Nanobody substitutions at the Cys19 loop and Ile33 strand of a 4Fe-4S dicluster domain protein

The chemical problem at this site is variety in a small area. The target, a 4Fe-4S dicluster domain-containing protein, belongs to a family that uses cysteines to hold iron-sulfur clusters. The patch in question combines a tight glycine- and cysteine-containing loop (Gly18, Cys19, Gly20), greasy side chains (Ile23, Val32, Ile33), basic or potentially basic ones (Lys17, His43, Arg48) and an acid (Asp65). A binder has to cover the grease while also giving the charged and polar groups suitable partners.

Target sequence: MASKYSFIIKVDEEKCKGCGLCIGFCPQGVLVISPRRNSKGYHPVEARFQEKCTGCLNCITICPDVAITIYRKISLDREKVKV

The binder is a nanobody, numbered here sequentially along the chain rather than by an antibody scheme.

Starting nanobody: EVQLQESGGGLVQAGGSLRLSCAASGRTSSILLMGWFRQAPGKEREFVAEIDWNYDNTYYADSVKGRFTISRDNAKNTVYLQMNSLKPEDTAVYYCAARTYGYYTYNYWGQGTQVTVSS

Predicted starting complex, target first:
Amino acid sequence: MASKYSFIIKVDEEKCKGCGLCIGFCPQGVLVISPRRNSKGYHPVEARFQEKCTGCLNCITICPDVAITIYRKISLDREKVKV
Amino acid sequence: EVQLQESGGGLVQAGGSLRLSCAASGRTSSILLMGWFRQAPGKEREFVAEIDWNYDNTYYADSVKGRFTISRDNAKNTVYLQMNSLKPEDTAVYYCAARTYGYYTYNYWGQGTQVTVSS
Repeated sequence: MASKYSFIIKVDEEKCKGCGLCIGFCPQGVLVISPRRNSKGYHPVEARFQEKCTGCLNCITICPDVAITIYRKISLDREKVKV
Repeated sequence: EVQLQESGGGLVQAGGSLRLSCAASGRTSSILLMGWFRQAPGKEREFVAEIDWNYDNTYYADSVKGRFTISRDNAKNTVYLQMNSLKPEDTAVYYCAARTYGYYTYNYWGQGTQVTVSS
């Protein structure tokens, strides 16, 4: 059931202008337009359904703002990930 | 490639209600957000409300919160703006707008419908 690896999508909310391409290219429906505004007045995307991410990298590839990063977590130590 | 037609504008007394409709046609599958804007004579166009085409997110300008409600009927490709407790300062031309995937701003606009609120 549980994958050996998990993926976490992080969106840089200040770089993201909310064009929505990543939403259209995510087959798992992880990303949506957020209700928040960044300092430039845009609504950045957010990874609302993070648990559905399979790590396909479509969102990184398509983002024209270079606002998306994906991190891989090792399942054994997920809660203890240190910065 | 997206066409928008507003309807429902008119003259109403302060305290009254109107419901605006906006029918979308063309490549409606490309729509990410729908919104309403308004422009009073001599003023800049201002944001009123927006709704996510596929999810239940809405956002309102502070000046209309609690009085206006945006909603959608995707089977009819239509967005509504229910305007209650209208005030003379709500008088404006109201524009329906769509933002499609890949765009940073609203890129399709209707022709506008006049709403006039008399005291």

Every structure and every outcome below is a computer prediction based on modelled interfaces; nothing has been measured at the bench.

In the starting model, CDR1 and CDR2 covered the strand side of the patch. Leu32 lay against target Ile33, Tyr55 against Val32 and Tyr59 against His43, while the Asn57 side chain hydrogen-bonded to the backbone of Ile33 and to Arg48. CDR3 handled the loop side. The Arg99 side chain hydrogen-bonded to the backbone of Gly18, Tyr101 covered Gly20, Ile23 and Gly24, Gly102 paired backbone to backbone with Cys19, and Tyr104 sat on Lys17 and Cys19 with a hydrogen bond to Asp65.

The first mutant carried Gly102Ser, in CDR3, and was predicted to bind more weakly than the starting design, which therefore stayed the best design so far. Gly102 had made a backbone-to-backbone hydrogen bond with target Cys19, and the model could not place Ser102 with any confidence. Glycine has no side chain, so the likely problem is the added bulk where the two backbones meet.

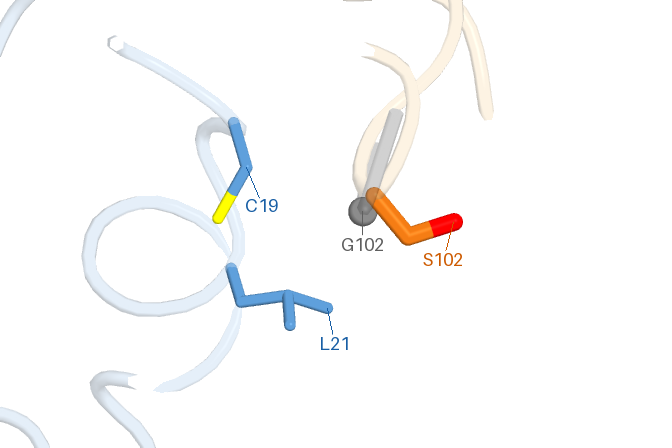
Close-up of Gly102Ser, with the old side chain in gray, the new one in orange, and target residues Cys19 and Leu21 in blue. Only one of the repeated predictions is pictured each time, with dashes for its possible hydrogen bonds; the description keeps to bonds found in a majority of the models.

The next mutant combined two CDR2 substitutions, Tyr55Phe/Asn57Tyr. Its predicted affinity increased, and both changes were carried forward. Phe55 kept the contact with target Val32 that Tyr55 had made. Tyr57 gave up the Asn57 hydrogen bonds to the Ile33 backbone and Arg48, but it covered Ile33, Pro35 and His43 and hydrogen-bonded to His43. The neighbouring binder residue Asp56 also gained a salt bridge with Arg48. A larger aromatic surface over a greasy patch probably contributed, though the pair cannot be split into separate effects.

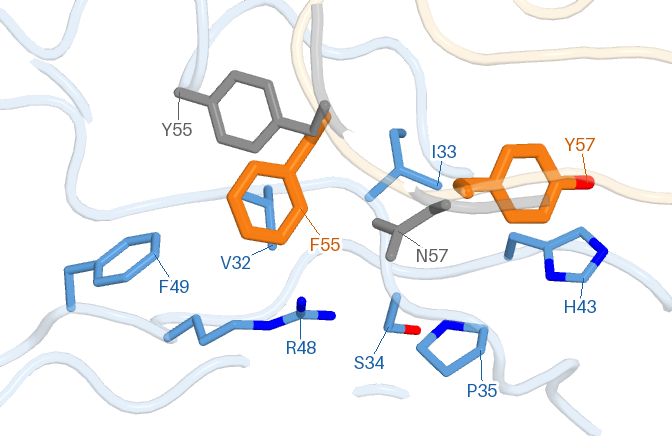
Close-up of Tyr55Phe/Asn57Tyr, with target residues including Val32, Ile33, His43 and Arg48.

The Arg99Ile mutant, changed in CDR3, was far inferior by the score, so the best design so far was kept. The Arg99 side chain had hydrogen-bonded to the backbone of target Gly18, whereas Ile99 had no reliably predicted position. Isoleucine's side chain cannot form hydrogen bonds, which probably explains much of the loss.

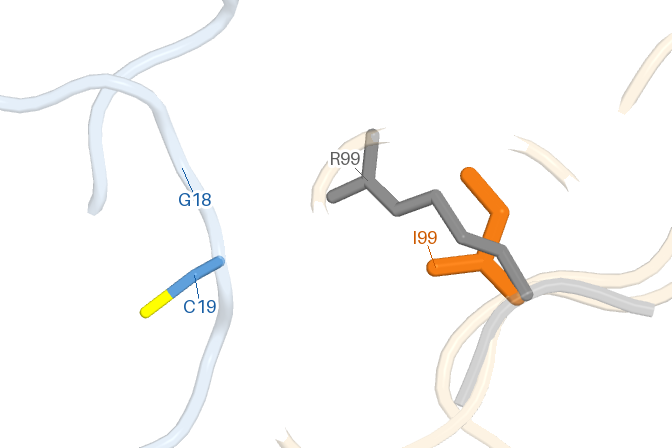
Close-up of Arg99Ile, the variant laid onto the earlier design's pose, with target residues Gly18 and Cys19.

Tyr101Thr, also in CDR3, came next and was expected to hurt binding badly; it was not kept. Tyr101 had spread over target Gly20, Ile23 and Gly24. Thr101 could not be confidently positioned there. Threonine is much smaller and has no ring, so it probably leaves this surface poorly covered.

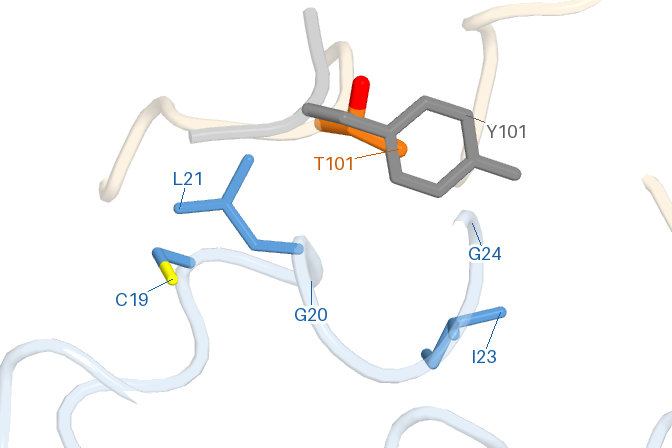
Close-up of Tyr101Thr, with target residues including Gly20, Ile23 and Gly24.

With Thr100Ser, one position earlier in CDR3, the mutant was predicted to bind more tightly, and Ser100 became part of the best design so far. Both the old and the new side chain only grazed target Cys19, so the contacts do not account for the gain. The one clear difference is that serine is slightly smaller.

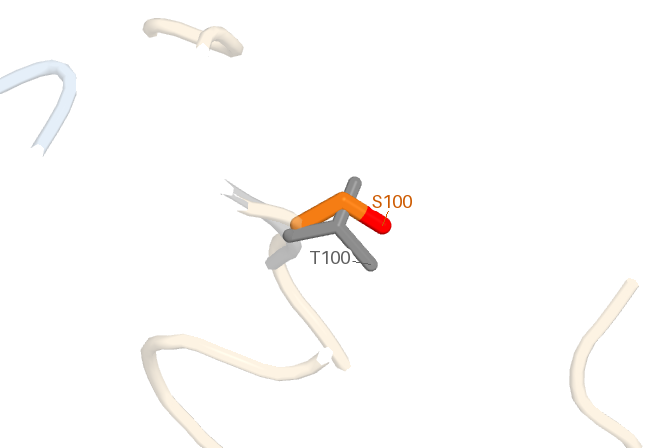
Close-up of Thr100Ser, where no target residue is close enough to be drawn.

Tyr103Arg replaced another CDR3 residue at the edge of the interface. This mutant was superior by the score, and Arg103 was carried forward. Here too, the side chain made only marginal contact with target Cys19 before and after. The substitution swaps an aromatic ring for a positive charge, but nothing in the listed contacts shows why that should be better.

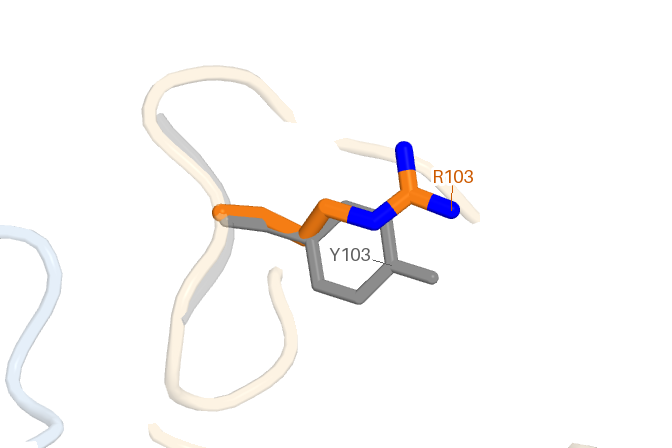
Close-up of Tyr103Arg, where no target residue is close enough to be drawn.

The Tyr59Gln/Tyr101Gly mutant changed CDR2 and CDR3 together, and its predicted affinity decreased sharply. Neither substitution was retained. By this stage Tyr59 covered target Arg37 and His43 and hydrogen-bonded to Arg37, while Tyr101 still covered Gly20, Ile23 and Gly24. Neither replacement had a dependable pose. Losing the ring at 101 had already been costly in Tyr101Thr, so it may be enough to explain this result; the share due to Gln59 is unknown.

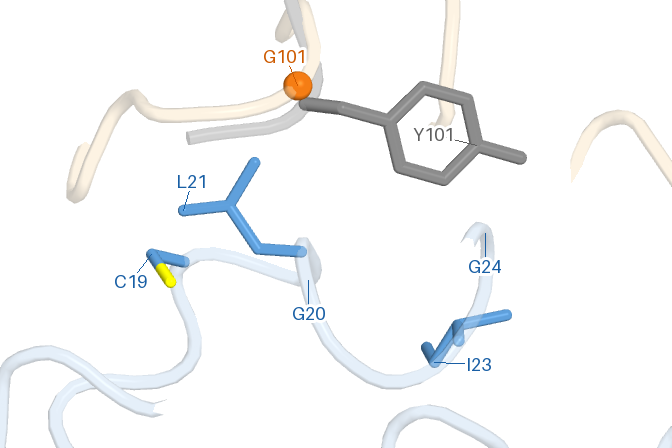
Close-up of Tyr101Gly from the Tyr59Gln/Tyr101Gly mutant, with target residues including Gly20, Ile23 and Gly24.

Leu32Val/Asp56Ser paired a CDR1 change with a CDR2 change. It was predicted to impair binding severely, and the best design so far did not change. Leu32 had rested on target Ile33 and Asp56 had formed a salt bridge with Arg48; both new side chains were modelled without confidence. Serine carries no charge and so cannot replace the salt bridge, while valine is only a little smaller than leucine. This mutant alone does not say which change did the damage.

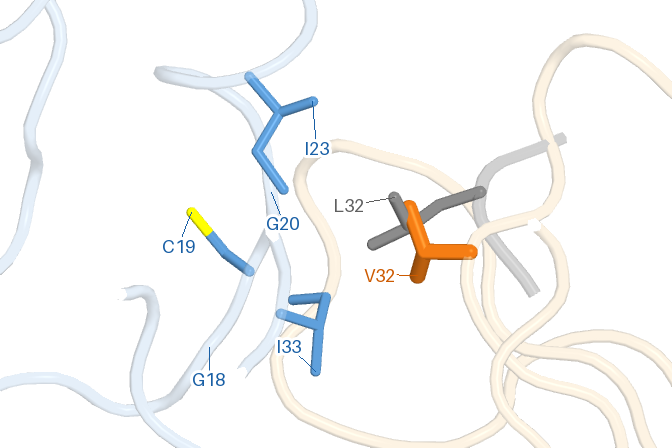
Close-up of Leu32Val from the Leu32Val/Asp56Ser mutant, with target residues including Cys19, Ile23 and Ile33.

For Tyr57Pro, in CDR2, the prediction was much weaker binding, so Tyr57 stayed. Tyr57 covered target Ile33 and His43 and hydrogen-bonded to His43. Pro57 had no trustworthy placement. Proline has neither an aromatic ring nor a hydroxyl, so it probably cannot replace either kind of contact.

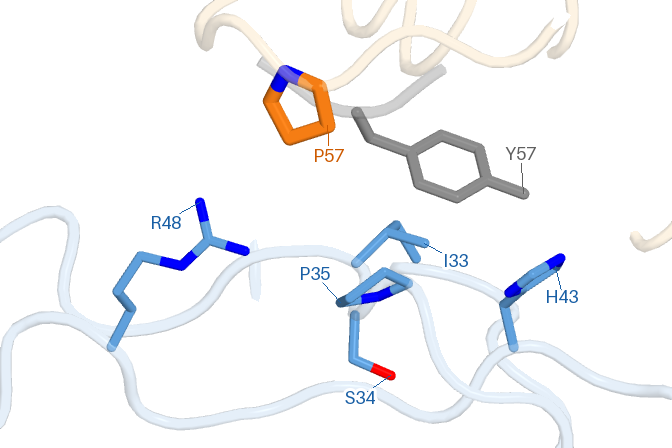
Close-up of Tyr57Pro, with target residues including Ile33, Pro35, His43 and Arg48.

Leu33Val/Tyr104Trp joined a CDR1 substitution to one in CDR3, and the mutant was far inferior by the score. The best design so far kept both original residues. Leu33 had lain against target Ile33, and Tyr104 had covered Lys17, Cys19 and Asp65 with a hydrogen bond to Asp65. Neither new residue was placed confidently. Tryptophan is bulkier than tyrosine and lacks its hydroxyl, which may matter beside Asp65, but the two changes cannot be separated.

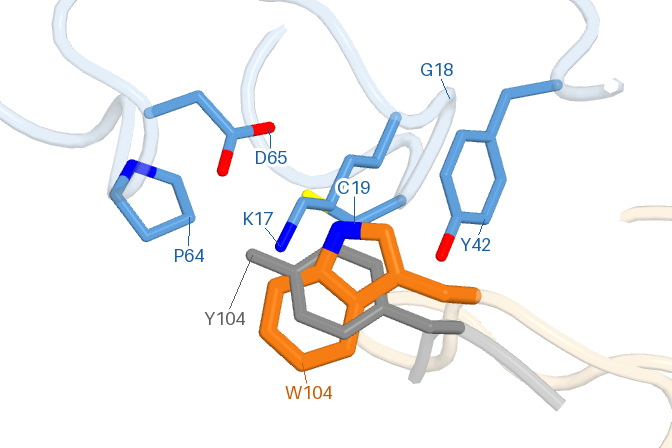
Close-up of Tyr104Trp from the Leu33Val/Tyr104Trp mutant, with target residues including Lys17, Cys19 and Asp65.

Position 100 in CDR3 then changed again, as Ser100Tyr. The mutant was predicted to bind more weakly, and Ser100 was retained. Serine and tyrosine alike did little more than graze target Cys19, so the large ring gained no real contact there. Its size may simply be unwelcome at this spot.

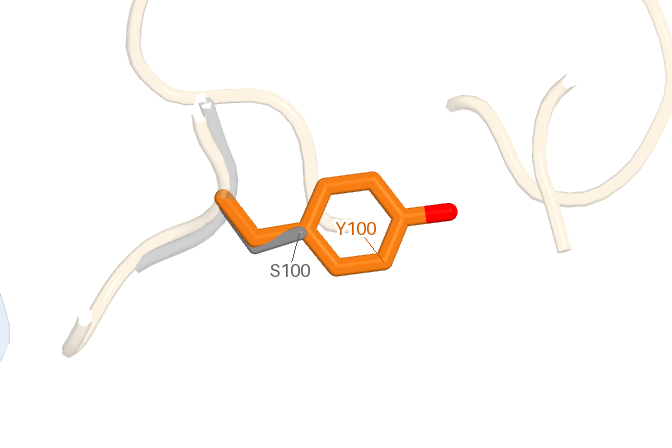
Close-up of Ser100Tyr, where no target residue is close enough to be drawn.

Ser100Leu put a greasy side chain at the same CDR3 position. This substitution was also expected to hurt, and it was dropped. Leu100 made only slight contact with target Cys19, much as Ser100 had. The contacts do not explain the loss, although a preference for a small residue would fit all the substitutions seen at this position.

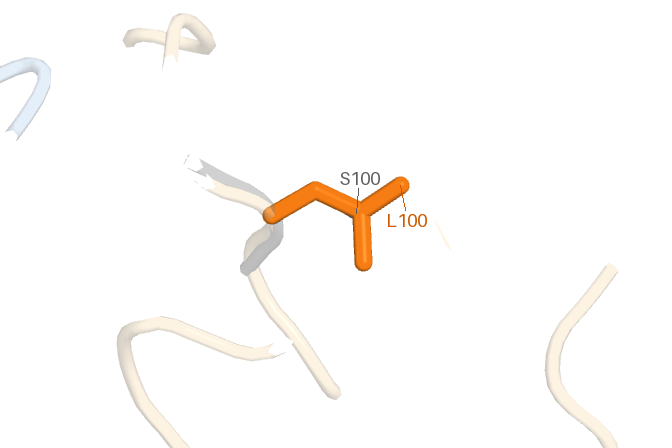
Close-up of Ser100Leu, where no target residue is close enough to be drawn.

Phe55His/Tyr101Ser altered CDR2 and CDR3 at once. Predicted binding was far weaker, and neither substitution was carried forward. Phe55 had covered target Val32, Arg48 and Phe49, and Tyr101 had covered Gly20, Ile23 and Gly24. Both replacements lacked a confident pose. Each is smaller and more polar than the residue it replaced, which probably suits these greasy contacts poorly. Since Tyr101Thr alone had been very costly, the share due to His55 stays open.

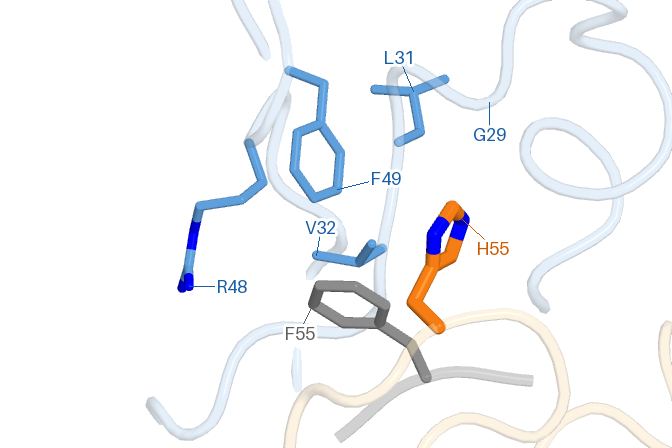
Close-up of Phe55His from the Phe55His/Tyr101Ser mutant, with target residues including Val32, Arg48 and Phe49.

Phe55Gly changed that CDR2 position on its own, and the mutant was predicted to bind much more weakly than the best design so far, which kept Phe55. The contacts with target Val32, Arg48 and Phe49 disappeared, and Gly55 made no stable ones in their place. With no side chain, glycine has nothing to cover that surface, the likeliest reason for the drop.

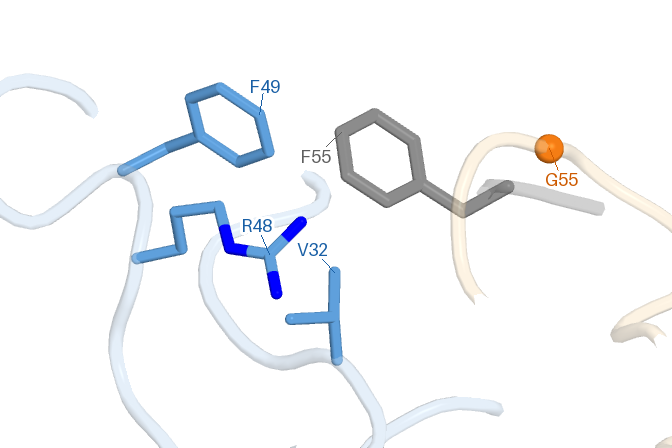
Close-up of Phe55Gly, with target residues Val32, Arg48 and Phe49.

Asp56Glu, next door in CDR2, was predicted to impair binding badly, so Asp56 remained. Asp56 had formed a salt bridge with target Arg48, while Glu56 held no steady contact with the target. The charge is the same, but glutamate is longer, so the fit here probably depends on length as well as charge.

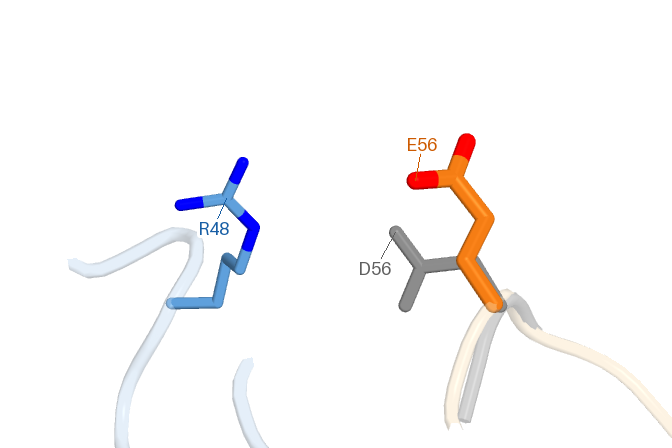
Close-up of Asp56Glu, with target residue Arg48.

With Tyr57Thr in CDR2, predicted affinity decreased by a wide margin, and Tyr57 was kept. Instead of covering target Ile33 and His43 and hydrogen-bonding to His43, Thr57 only skimmed Ile33 and Arg48. Contacts from neighbouring binder residues went too: Phe55 came off Arg48, Asp56 lost its salt bridge with Arg48, and Tyr59 lost its hydrogen bond to Arg37. Threonine has a hydroxyl but no ring, which suggests that the aromatic surface matters here.

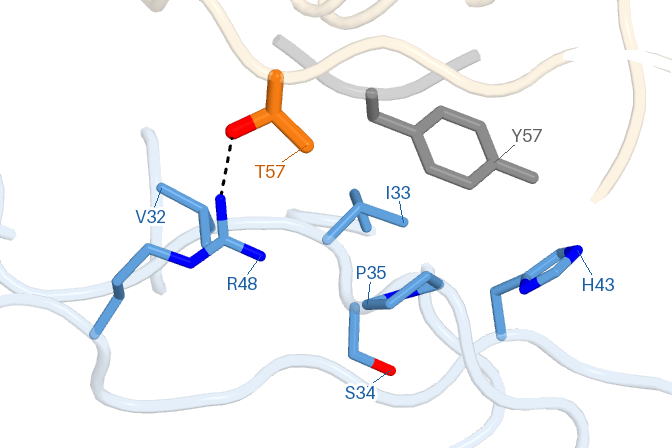
Close-up of Tyr57Thr, with target residues including Ile33, His43 and Arg48.

The Asp52Asn mutant, at the start of CDR2, was far inferior by the score and was not adopted. Residue 52 scarcely met target Ile33 in either form, but the contacts around it shifted. Tyr57 left His43 for Arg48, and Asp56 lost its salt bridge with Arg48. Asparagine is nearly the same size as aspartate but uncharged, so the negative charge at 52 may help to keep this arrangement in place.

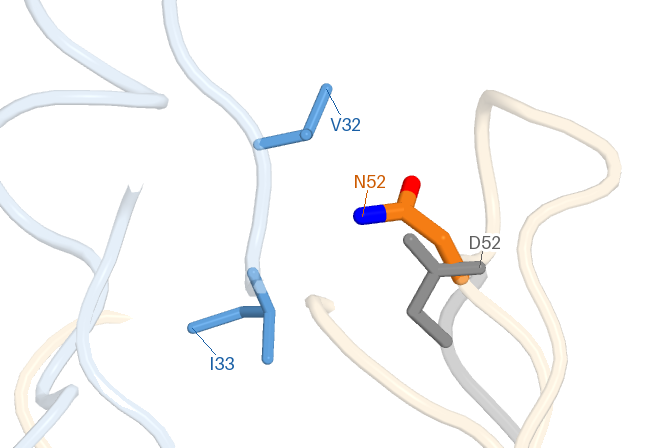
Close-up of Asp52Asn, with target residues Val32 and Ile33.

The best design overall was therefore the starting nanobody with Tyr55Phe/Asn57Tyr/Thr100Ser/Tyr103Arg. It is predicted to bind far more tightly than the start, with moderate confidence in the modelled interface.

Best design: EVQLQESGGGLVQAGGSLRLSCAASGRTSSILLMGWFRQAPGKEREFVAEIDWNFDYTYYADSVKGRFTISRDNAKNTVYLQMNSLKPEDTAVYYCAARSYGRYTYNYWGQGTQVTVSS

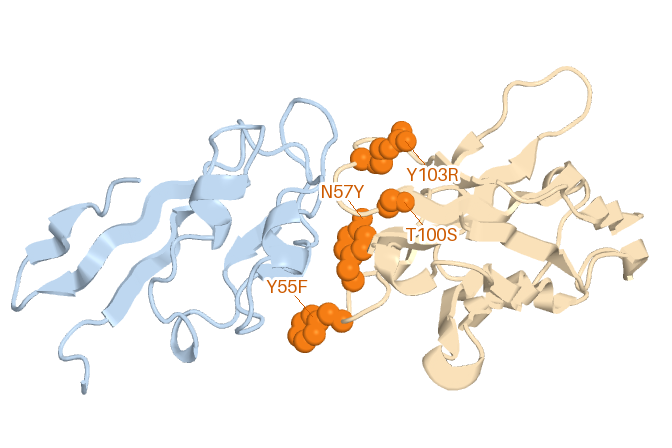
The whole final complex, with the target in pale blue, the binder in pale orange, and the side chains that differ from the start as orange spheres.

What does this target want from a binder? On the strand side, the predictions favor large aromatics at 55 and 57: Phe55 over Val32, Arg48 and Phe49, and Tyr57 over Ile33 and His43. Glycine at 55, and proline or threonine at 57, were each very costly. Whether Phe55 is better than the original tyrosine is unknown, because the two CDR2 changes arrived together. Between them, Asp56 should stay aspartate to pair with Arg48, since even glutamate failed to hold that contact. Asp52 is worth keeping for its charge, despite touching little itself.

On the loop side, the predictions favor a side chain at 99 that can hydrogen-bond to the Gly18 backbone, as arginine does, a tyrosine at 101 to cover Gly20, Ile23 and Gly24, and glycine at 102 beside Cys19. Small or greasy replacements at these positions should be avoided where they remove a hydrogen bond or a ring. At 100 a small serine is preferred over threonine, tyrosine or leucine, and at 103 arginine over tyrosine, though the contacts explain neither preference well.

Leu32, Leu33, Tyr59 and Tyr104 all touch the target, but they were changed only alongside other residues. Keeping them is the cautious choice, not a proven need.